# Minibinder variants against the FAD-binding domain of a dihydroorotate dehydrogenase subunit

The binder covers a surface of strands and loops where phenylalanine, methionine and proline side chains lie beside exposed backbone groups. This surface belongs to the FR-type FAD-binding domain of the electron transfer subunit of a probable dihydroorotate dehydrogenase B (NAD(+)) from Methanosarcina acetivorans. Nothing here is measured: all structures and effects on binding are a model's predictions.

Target sequence: MLPLNVTITQITEESPLVRTFFFDHRFEDMDPGQFVMVWVRGVDEVPMGLSRNNSITVQKVGEATSKLFELKEGDSFGLRGPFGKGFTL

Starting minibinder, 94 residues: GLEELAEKVIELHFEIQNLAQEGYRLRKKGTKKAKKKLKKAKKKLEKANKKLVKLVKENADDVDELLEKGKPPRKSSREAAANIGKNFLEEILN

The predicted pose of the binder on its target:
């Protein structure tokens, strides 16, 4: 699966260490509980859940998430996915 | 109350996600030391996932309310919380 290049359309600061990044792609067939691989240039990709089919919510805890925090609206990053399957409780 | 439930759900969600990220990196490394650490990370993730699934099931209505207020607004957010740890284990760590 080739990575999709997406552009950040909005950033919401949820807390000093948590942000939501909205992007210009919508995963139309994505089920709840599925995840994506997030890639920022210069860092290995990391798995991350979607908060919506067009956003990720990121806690700043390591190299990849710190690089994401350096991005601004209009910047781009890579996504691969979706991965995983949805469940019914 | 709701604030305490929200804090616990958020904490478990990020613990699971952070363990998946660490596990993926360790799996790619593949050294003997990394394999040992990966096994520990998977066990921690399994435990955290069980706690989150139990918490979500026992507090379904409250969790739905919390997720609607400031989290993914779409209905199936509770399922997202309950499923993501299993998906990480099955899709990227096993």
């Amino acid at each position: 699966m080739l990575p999709l290049n997406v552009t950040i359309t909005q950033i919401t600061e949820e807390s000093p260490l948590v942000r939501t990044f909205f992007f210009d792609h919508r995963f139309e067939d994505m089920d709840p509980g599925q995840f994506v691989m997030v890639w920022v240039r210069g860092v290995d990709e990391v798995p991350m859940g979607l908060s919506r089919n067009n956003s990720i919510t990121v806690q700043k805890v390591g190299e990849a998430t710190s690089k994401l925090f350096e991005l601004k609206e209009g910047d781009s990053f890579g996504l691969r996915g979706p991965f995983g399957k949805g469940f019914t409780l | 109350g709701l604030e305490e439930l929200a804090e616990k759900v958020i904490e478990l969600h990020f613990e699971i996600q952070n363990l998946a990220q660490e596990g993926y990196r360790l799996r790619k490394k593949g050294t003997k030391k990394a394999k040992k650490k990966l096994k520990k990370a998977k066990k921690k993730l399994e435990k955290a996932n069980k706690k989150l699934v139990k918490l979500v099931k026992e507090n379904a209505d409250d969790v739905d309310e919390l997720l609607e207020k400031g989290k993914p607004p779409r209905k199936s957010s509770r399922e997202a919380a309950a499923n993501i740890g299993k998906n990480f284990l099955e899709e990227i760590l096993n």

Binder helix 1 lies along target residues E45 to G49 and reaches V18, Q59 and V61. Helix 3 covers the target's P32 to F35 and its loop from G84 to L89. Each mutant is compared with the reference, the best design so far, which at first is the starting design.

## Helices 1 and 3 around target F35 and P47

The first mutant combines A82I and E91M in helix 3. Binder A82 grazes target L89, while E91 rests against target F35 and G84. The pair ranks lower than the reference, and the model cannot place it reliably. Losing the glutamate or crowding position 82 could be responsible, but the two effects cannot be separated.

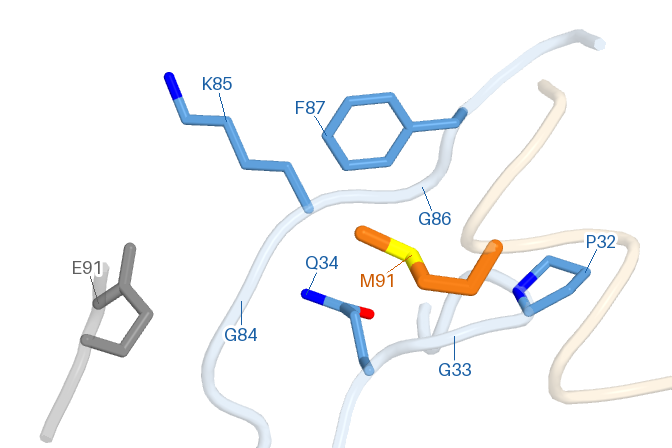
E91M laid onto the reference pose, with the old side chain in gray, the new one in orange and target residues, including G84, K85 and F87, in blue. These views use one predicted model apiece and draw its polar contacts as dashes; the text goes by what most predictions agree on, which may be fewer bonds.

Y24K replaces a helix 1 tyrosine that lies against target M37, E45 and P47 and hydrogen-bonds to E45. This mutant is predicted to bind far more weakly, and its placement is uncertain. Lysine could in principle pair with the glutamate, so the loss suggests that the ring's broad packing surface and its hydroxyl matter more than a complementary charge.

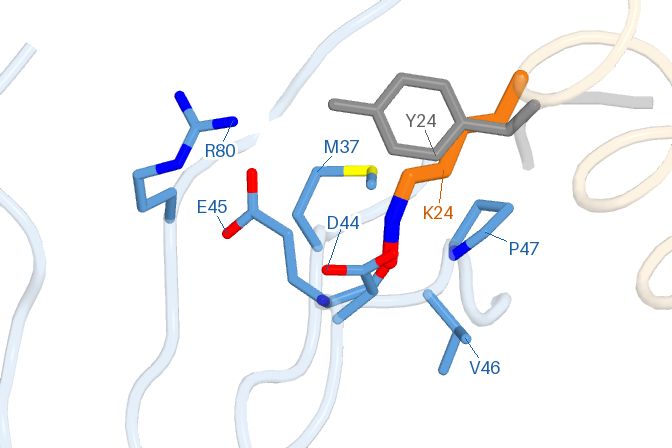
Y24K beside target M37, E45 and P47.

In helix 3, I84R alters a residue in light contact with target G33, F35 and G49. The edit is predicted to be strongly deleterious. No dependable pose emerges, but a long, charged side chain probably fits poorly so close to two glycines and an aromatic ring.

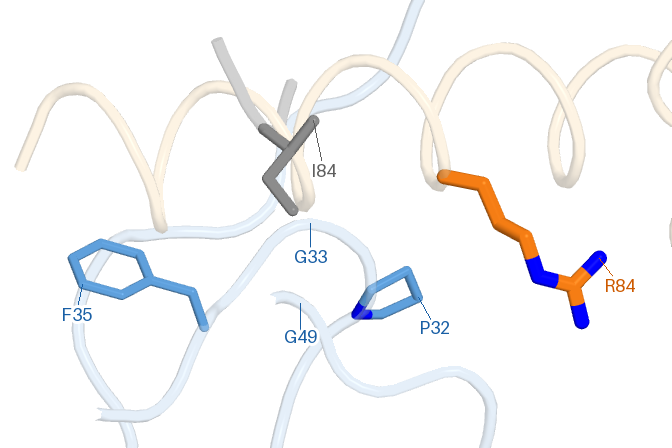
I84R laid onto the reference pose, near target G33, F35 and G49.

Q17L and N87M change a polar residue on each helix. Binder Q17 contacts target M48 and hydrogen-bonds to the G49 backbone. Binder N87 bonds to the backbone of target G33 and K85 and sits against F35, G84 and K85. The mutant ranks far lower and has no well-defined placement. Neither new side chain can replace those bonds, which may leave target backbone groups without partners, although either edit could dominate.

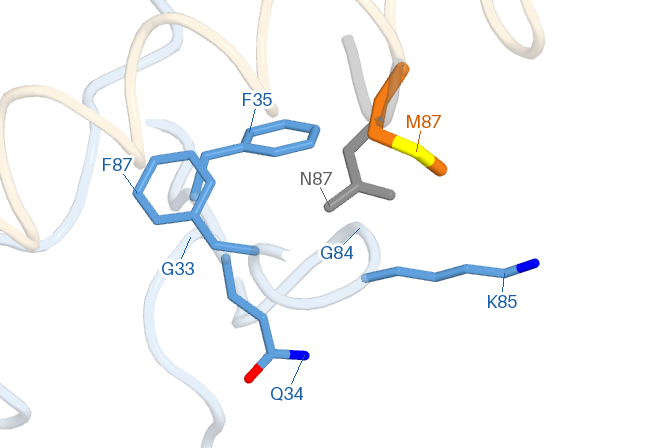
N87M among target G33, F35, G84 and K85.

## The binder loop near the target's strands

K71W changes a residue in the loop before helix 3 that has no consistent target contact. The edit is predicted to be neutral and is not kept. The tryptophan does reach target T57, so an added contact need not improve a design.

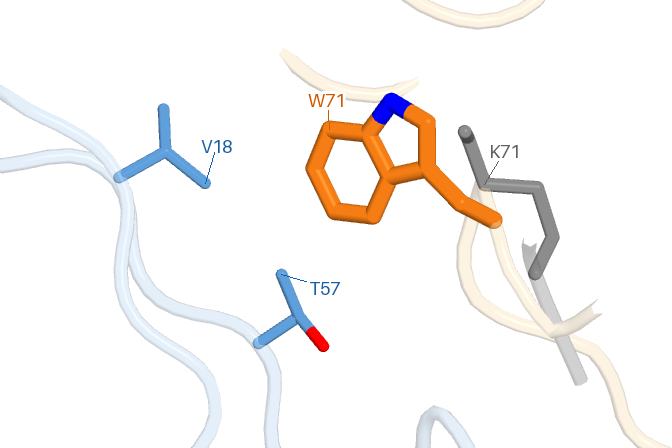
K71W with target V18 and T57.

## The helical face over the target's nonpolar patch

I84P returns to the isoleucine that brushes target G33, F35 and G49. The mutant is predicted to bind much worse, with no trustworthy pose. Proline lacks the backbone NH used in helical hydrogen bonding, so it may distort helix 3 as well as remove the isoleucine's packing.

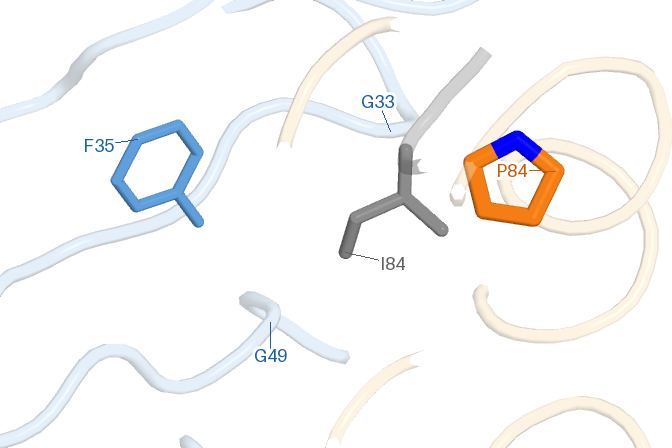
I84P next to target G33, F35 and G49.

The next mutant pairs V56L with F88V. Binder V56, in helix 2, has no lasting contact with the target, whereas F88 in helix 3 nestles against target F35, P47 and M48. This combination ranks lower, and its binding geometry is unresolved. Valine probably cannot fill the space of the ring, though an effect of V56L on the binder's fold is also possible.

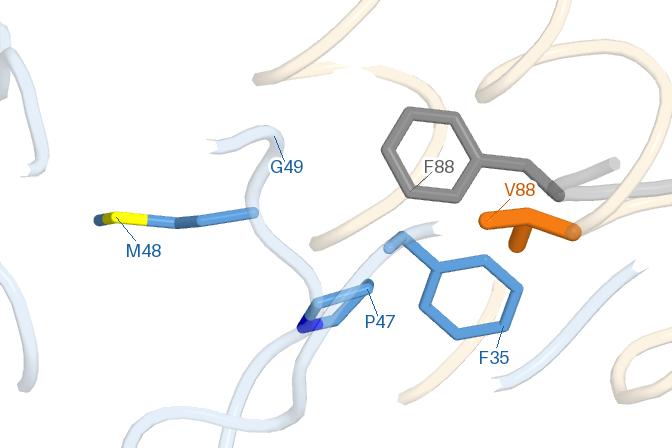
F88V facing target F35, P47 and M48.

K28N and I84K alter two light contacts: binder K28 with target D44, and I84 with target G33, F35 and G49. Binding is predicted to be far weaker, and the model settles on no clear arrangement. K28N may contribute, but the results with arginine, proline and now lysine suggest that position 84 needs a nonpolar residue compatible with a helix.

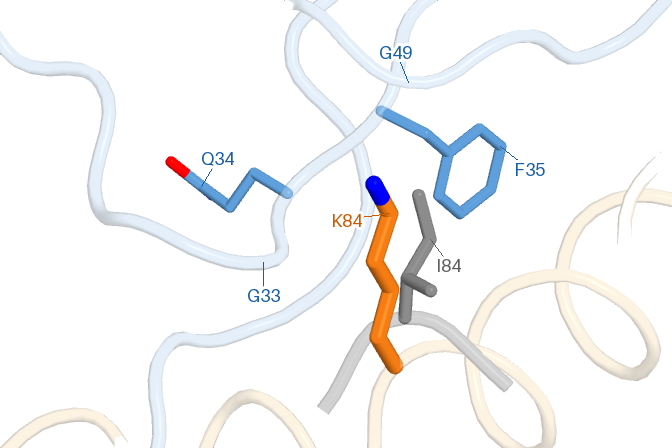
I84K laid onto the reference pose, beside target G33, F35 and G49.

I92Y enlarges a helix 3 residue that sits on target F35 and P47. It ranks far below the reference. With no reliable pose the cause is uncertain, but a space suited to isoleucine may not accept a longer ring with a polar tip.

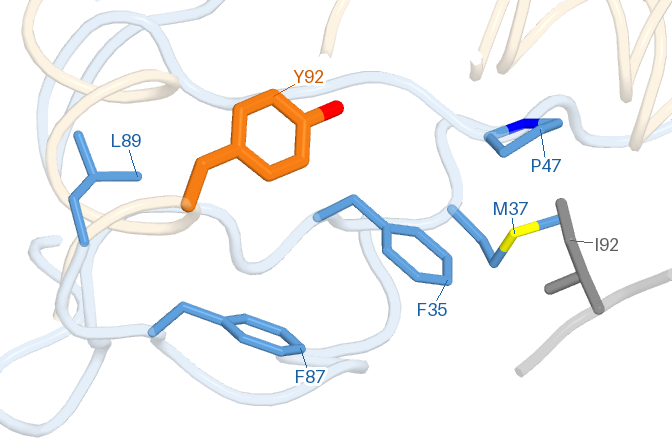
I92Y laid onto the reference pose, with target F35, M37 and P47.

Q17E comes together with E91P. Binder Q17 touches target M48 and bonds to the G49 backbone, and E91 lies against target F35 and G84. The pair is predicted to be strongly deleterious, and its contacts cannot be assigned. Disruption of helix 3 by proline is a plausible cause, although this mutant isolates neither edit.

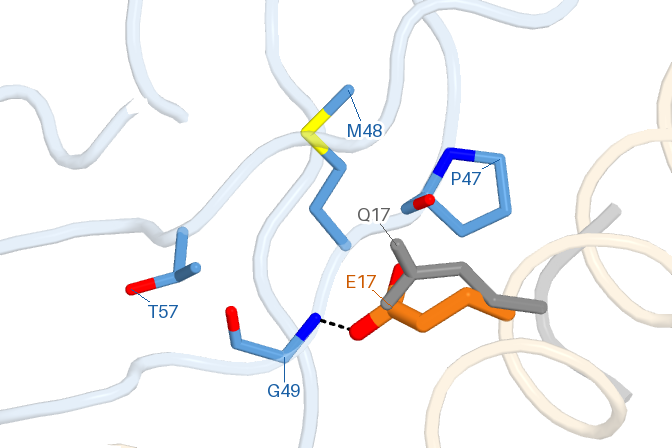
Q17E alongside target P47, M48 and G49.

N18D and I92S affect separate parts of the site. Binder N18 hydrogen-bonds to target Q59 and touches V61, while I92 covers target F35 and P47. The mutant is predicted to bind much more weakly and cannot be positioned with confidence. Serine gives up nonpolar surface, which together with I92Y hints that position 92 needs a medium-sized hydrophobic residue. The new charge at position 18 may also carry a cost.

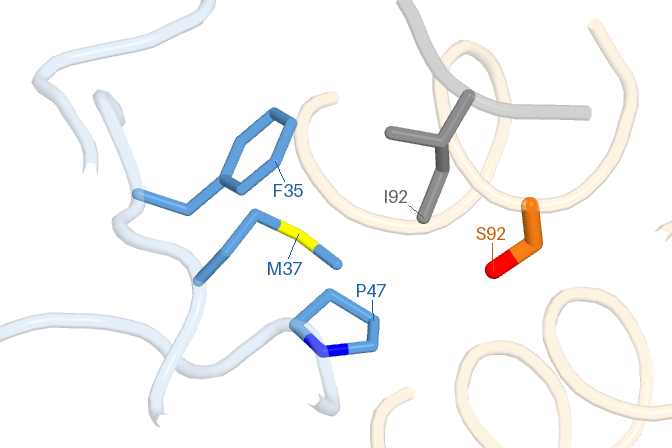
I92S laid onto the reference pose, near target F35, M37 and P47.

Q21V and N87Y replace two amides. Binder Q21 lies against target V46 and P47 and bonds to the P47 backbone, while N87 bonds to the backbone of target G33 and K85. The result ranks lower, with its pose in doubt. As with Q17L and N87M, the likely cost is the loss of side chains shaped to bond with the target's main chain.

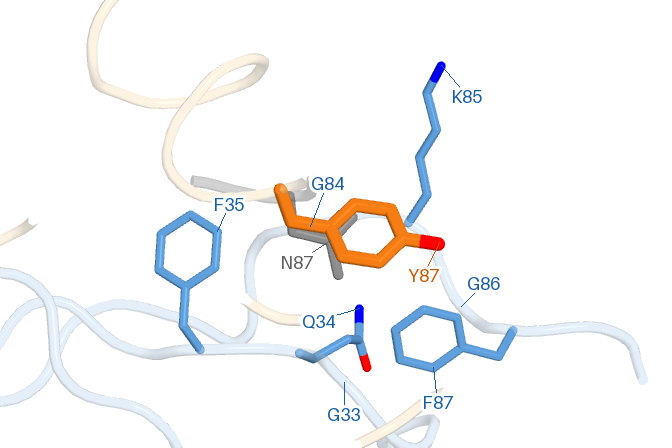
N87Y with target G33, F35, G84 and K85.

## Helix 1 near target G49 and Q59, and positions elsewhere

Q17E is now paired with R74P. Binder Q17 contacts target M48 and the G49 backbone, while R74 in the loop has no regular partner on the target. This mutant is predicted to bind far more tightly and becomes the reference, carrying both edits forward.

E17 keeps the glutamine's contacts, including the backbone hydrogen bond, and P74 makes no steady contact, so the contacts do not explain the gain. Proline may stiffen the loop in a useful shape, but neither edit can be credited alone. The result does point to E91P as the likelier problem in the earlier pairing.

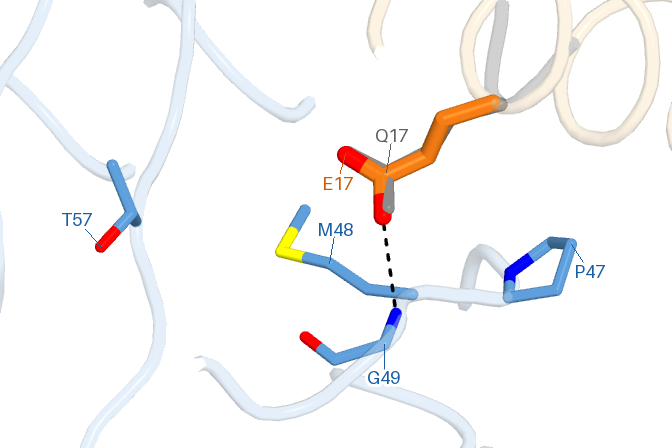
Q17E with target M48, G49 and T57.

E17Q and E91Y restore the glutamine next to target M48 and G49 and replace the glutamate on target F35 and G84. The mutant ranks far lower, so the reference stands. The binder adopts a different pose: Q17 retains the G49 bond but loses M48, and Y91 lies against target L50, S51, R52 and N53. Every mutant that replaces E91 ranks lower, suggesting that glutamate suits this position, though each carries a second edit.

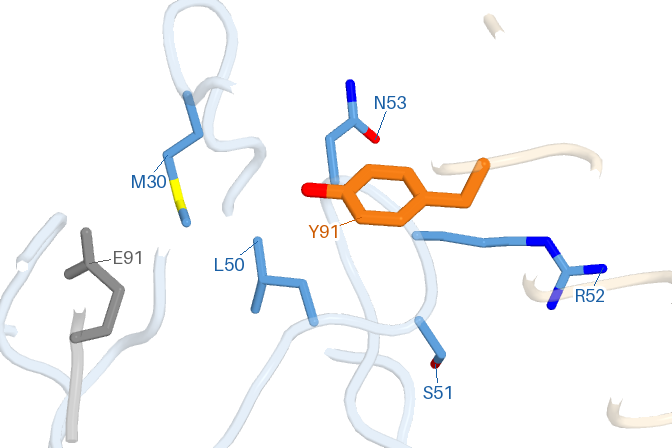
E91Y by target L50, S51, R52 and N53, with the preceding binder laid onto the mutant's pose.

N18S and K57Y change the asparagine that bonds to target Q59 and touches V61, and a helix 2 lysine that skims target L89. Predicted binding is about unchanged, and neither edit is kept. S18 loses the Q59 bond and only grazes V61, while Y57 has no persistent contact. That hydrogen bond appears dispensable, unless K57Y offsets its loss.

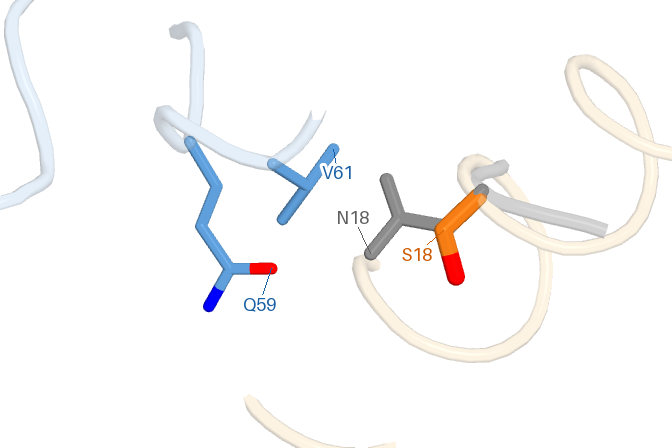
N18S beside target Q59 and V61.

## The binder loop near target R52

K75F replaces a loop lysine that lies against target R52. The edit is predicted to be strongly beneficial and joins the reference. F75 itself only brushes target L50 and S51, but binder P74 now rests on target T57 and binder K57 on target L89. Removing a positive charge beside an arginine may relieve repulsion and let the loop settle closer.

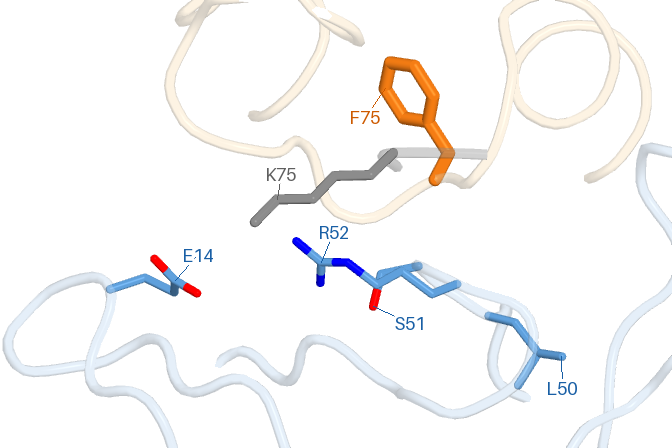
K75F near target L50, S51 and R52.

P72L changes a loop proline in marginal contact with target E14 and R52. The mutant ranks higher, and the edit is kept. L72 has no stable target contact, but binder P73 now meets target E14 and hydrogen-bonds through its backbone to T57. Binder F14 gains contact with target V58, while I84 loses target F35. The benefit is probably indirect, with a freer backbone at position 72 letting its neighbor fit better.

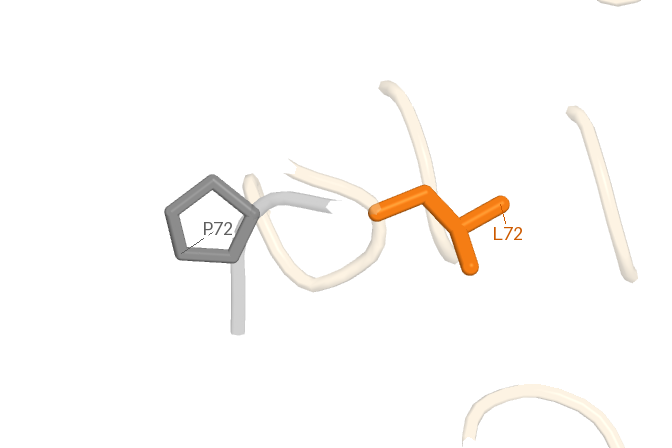
P72L, with the preceding binder laid onto the mutant's pose and no target residue close enough to draw.

## The whole interface

The best design of the series carries Q17E, P72L, R74P and K75F. It ranks far above the start, and its interface is predicted with confidence.

Final sequence: GLEELAEKVIELHFEIENLAQEGYRLRKKGTKKAKKKLKKAKKKLEKANKKLVKLVKENADDVDELLEKGKLPPFSSREAAANIGKNFLEEILN

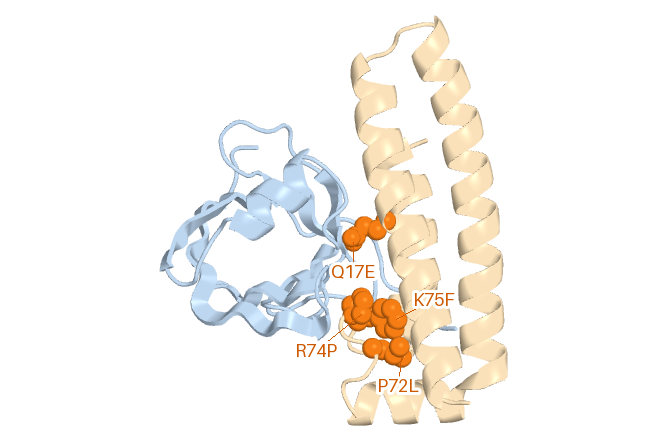
The final complex, with the target in pale blue, the binder in pale orange and side chains that differ from the start as orange spheres.

The predictions favor a binder that covers target F35, M37, P47 and M48 with well-fitted side chains: aromatic rings at binder positions 24 and 88, and isoleucine at 92. Isoleucine is also preferred at 84, next to target G33, despite its sparse contacts, and glutamate appears to suit 91.

Around this patch, the favored polar residues bond to the target's backbone: binder E17 to G49, Q21 to P47, N83 to P32 and F87, and N87 to G33 and K85. At the margins of the modelled complex, binder F14 covers target V18 and T57 to Q59, and binder K28 forms a salt bridge with target D44. Binder positions 18 and 71 seem more tolerant.

In the binder loop, the predictions favor leucine at 72, prolines at 73 and 74, and phenylalanine in place of lysine at 75, an arrangement in which the loop's backbone bonds to target T57 and S51. They argue against positive charge at binder positions 24, 75 and 84, proline within helix 3, a much larger or smaller residue at 92, and trading the backbone-binding polar side chains for hydrophobic ones.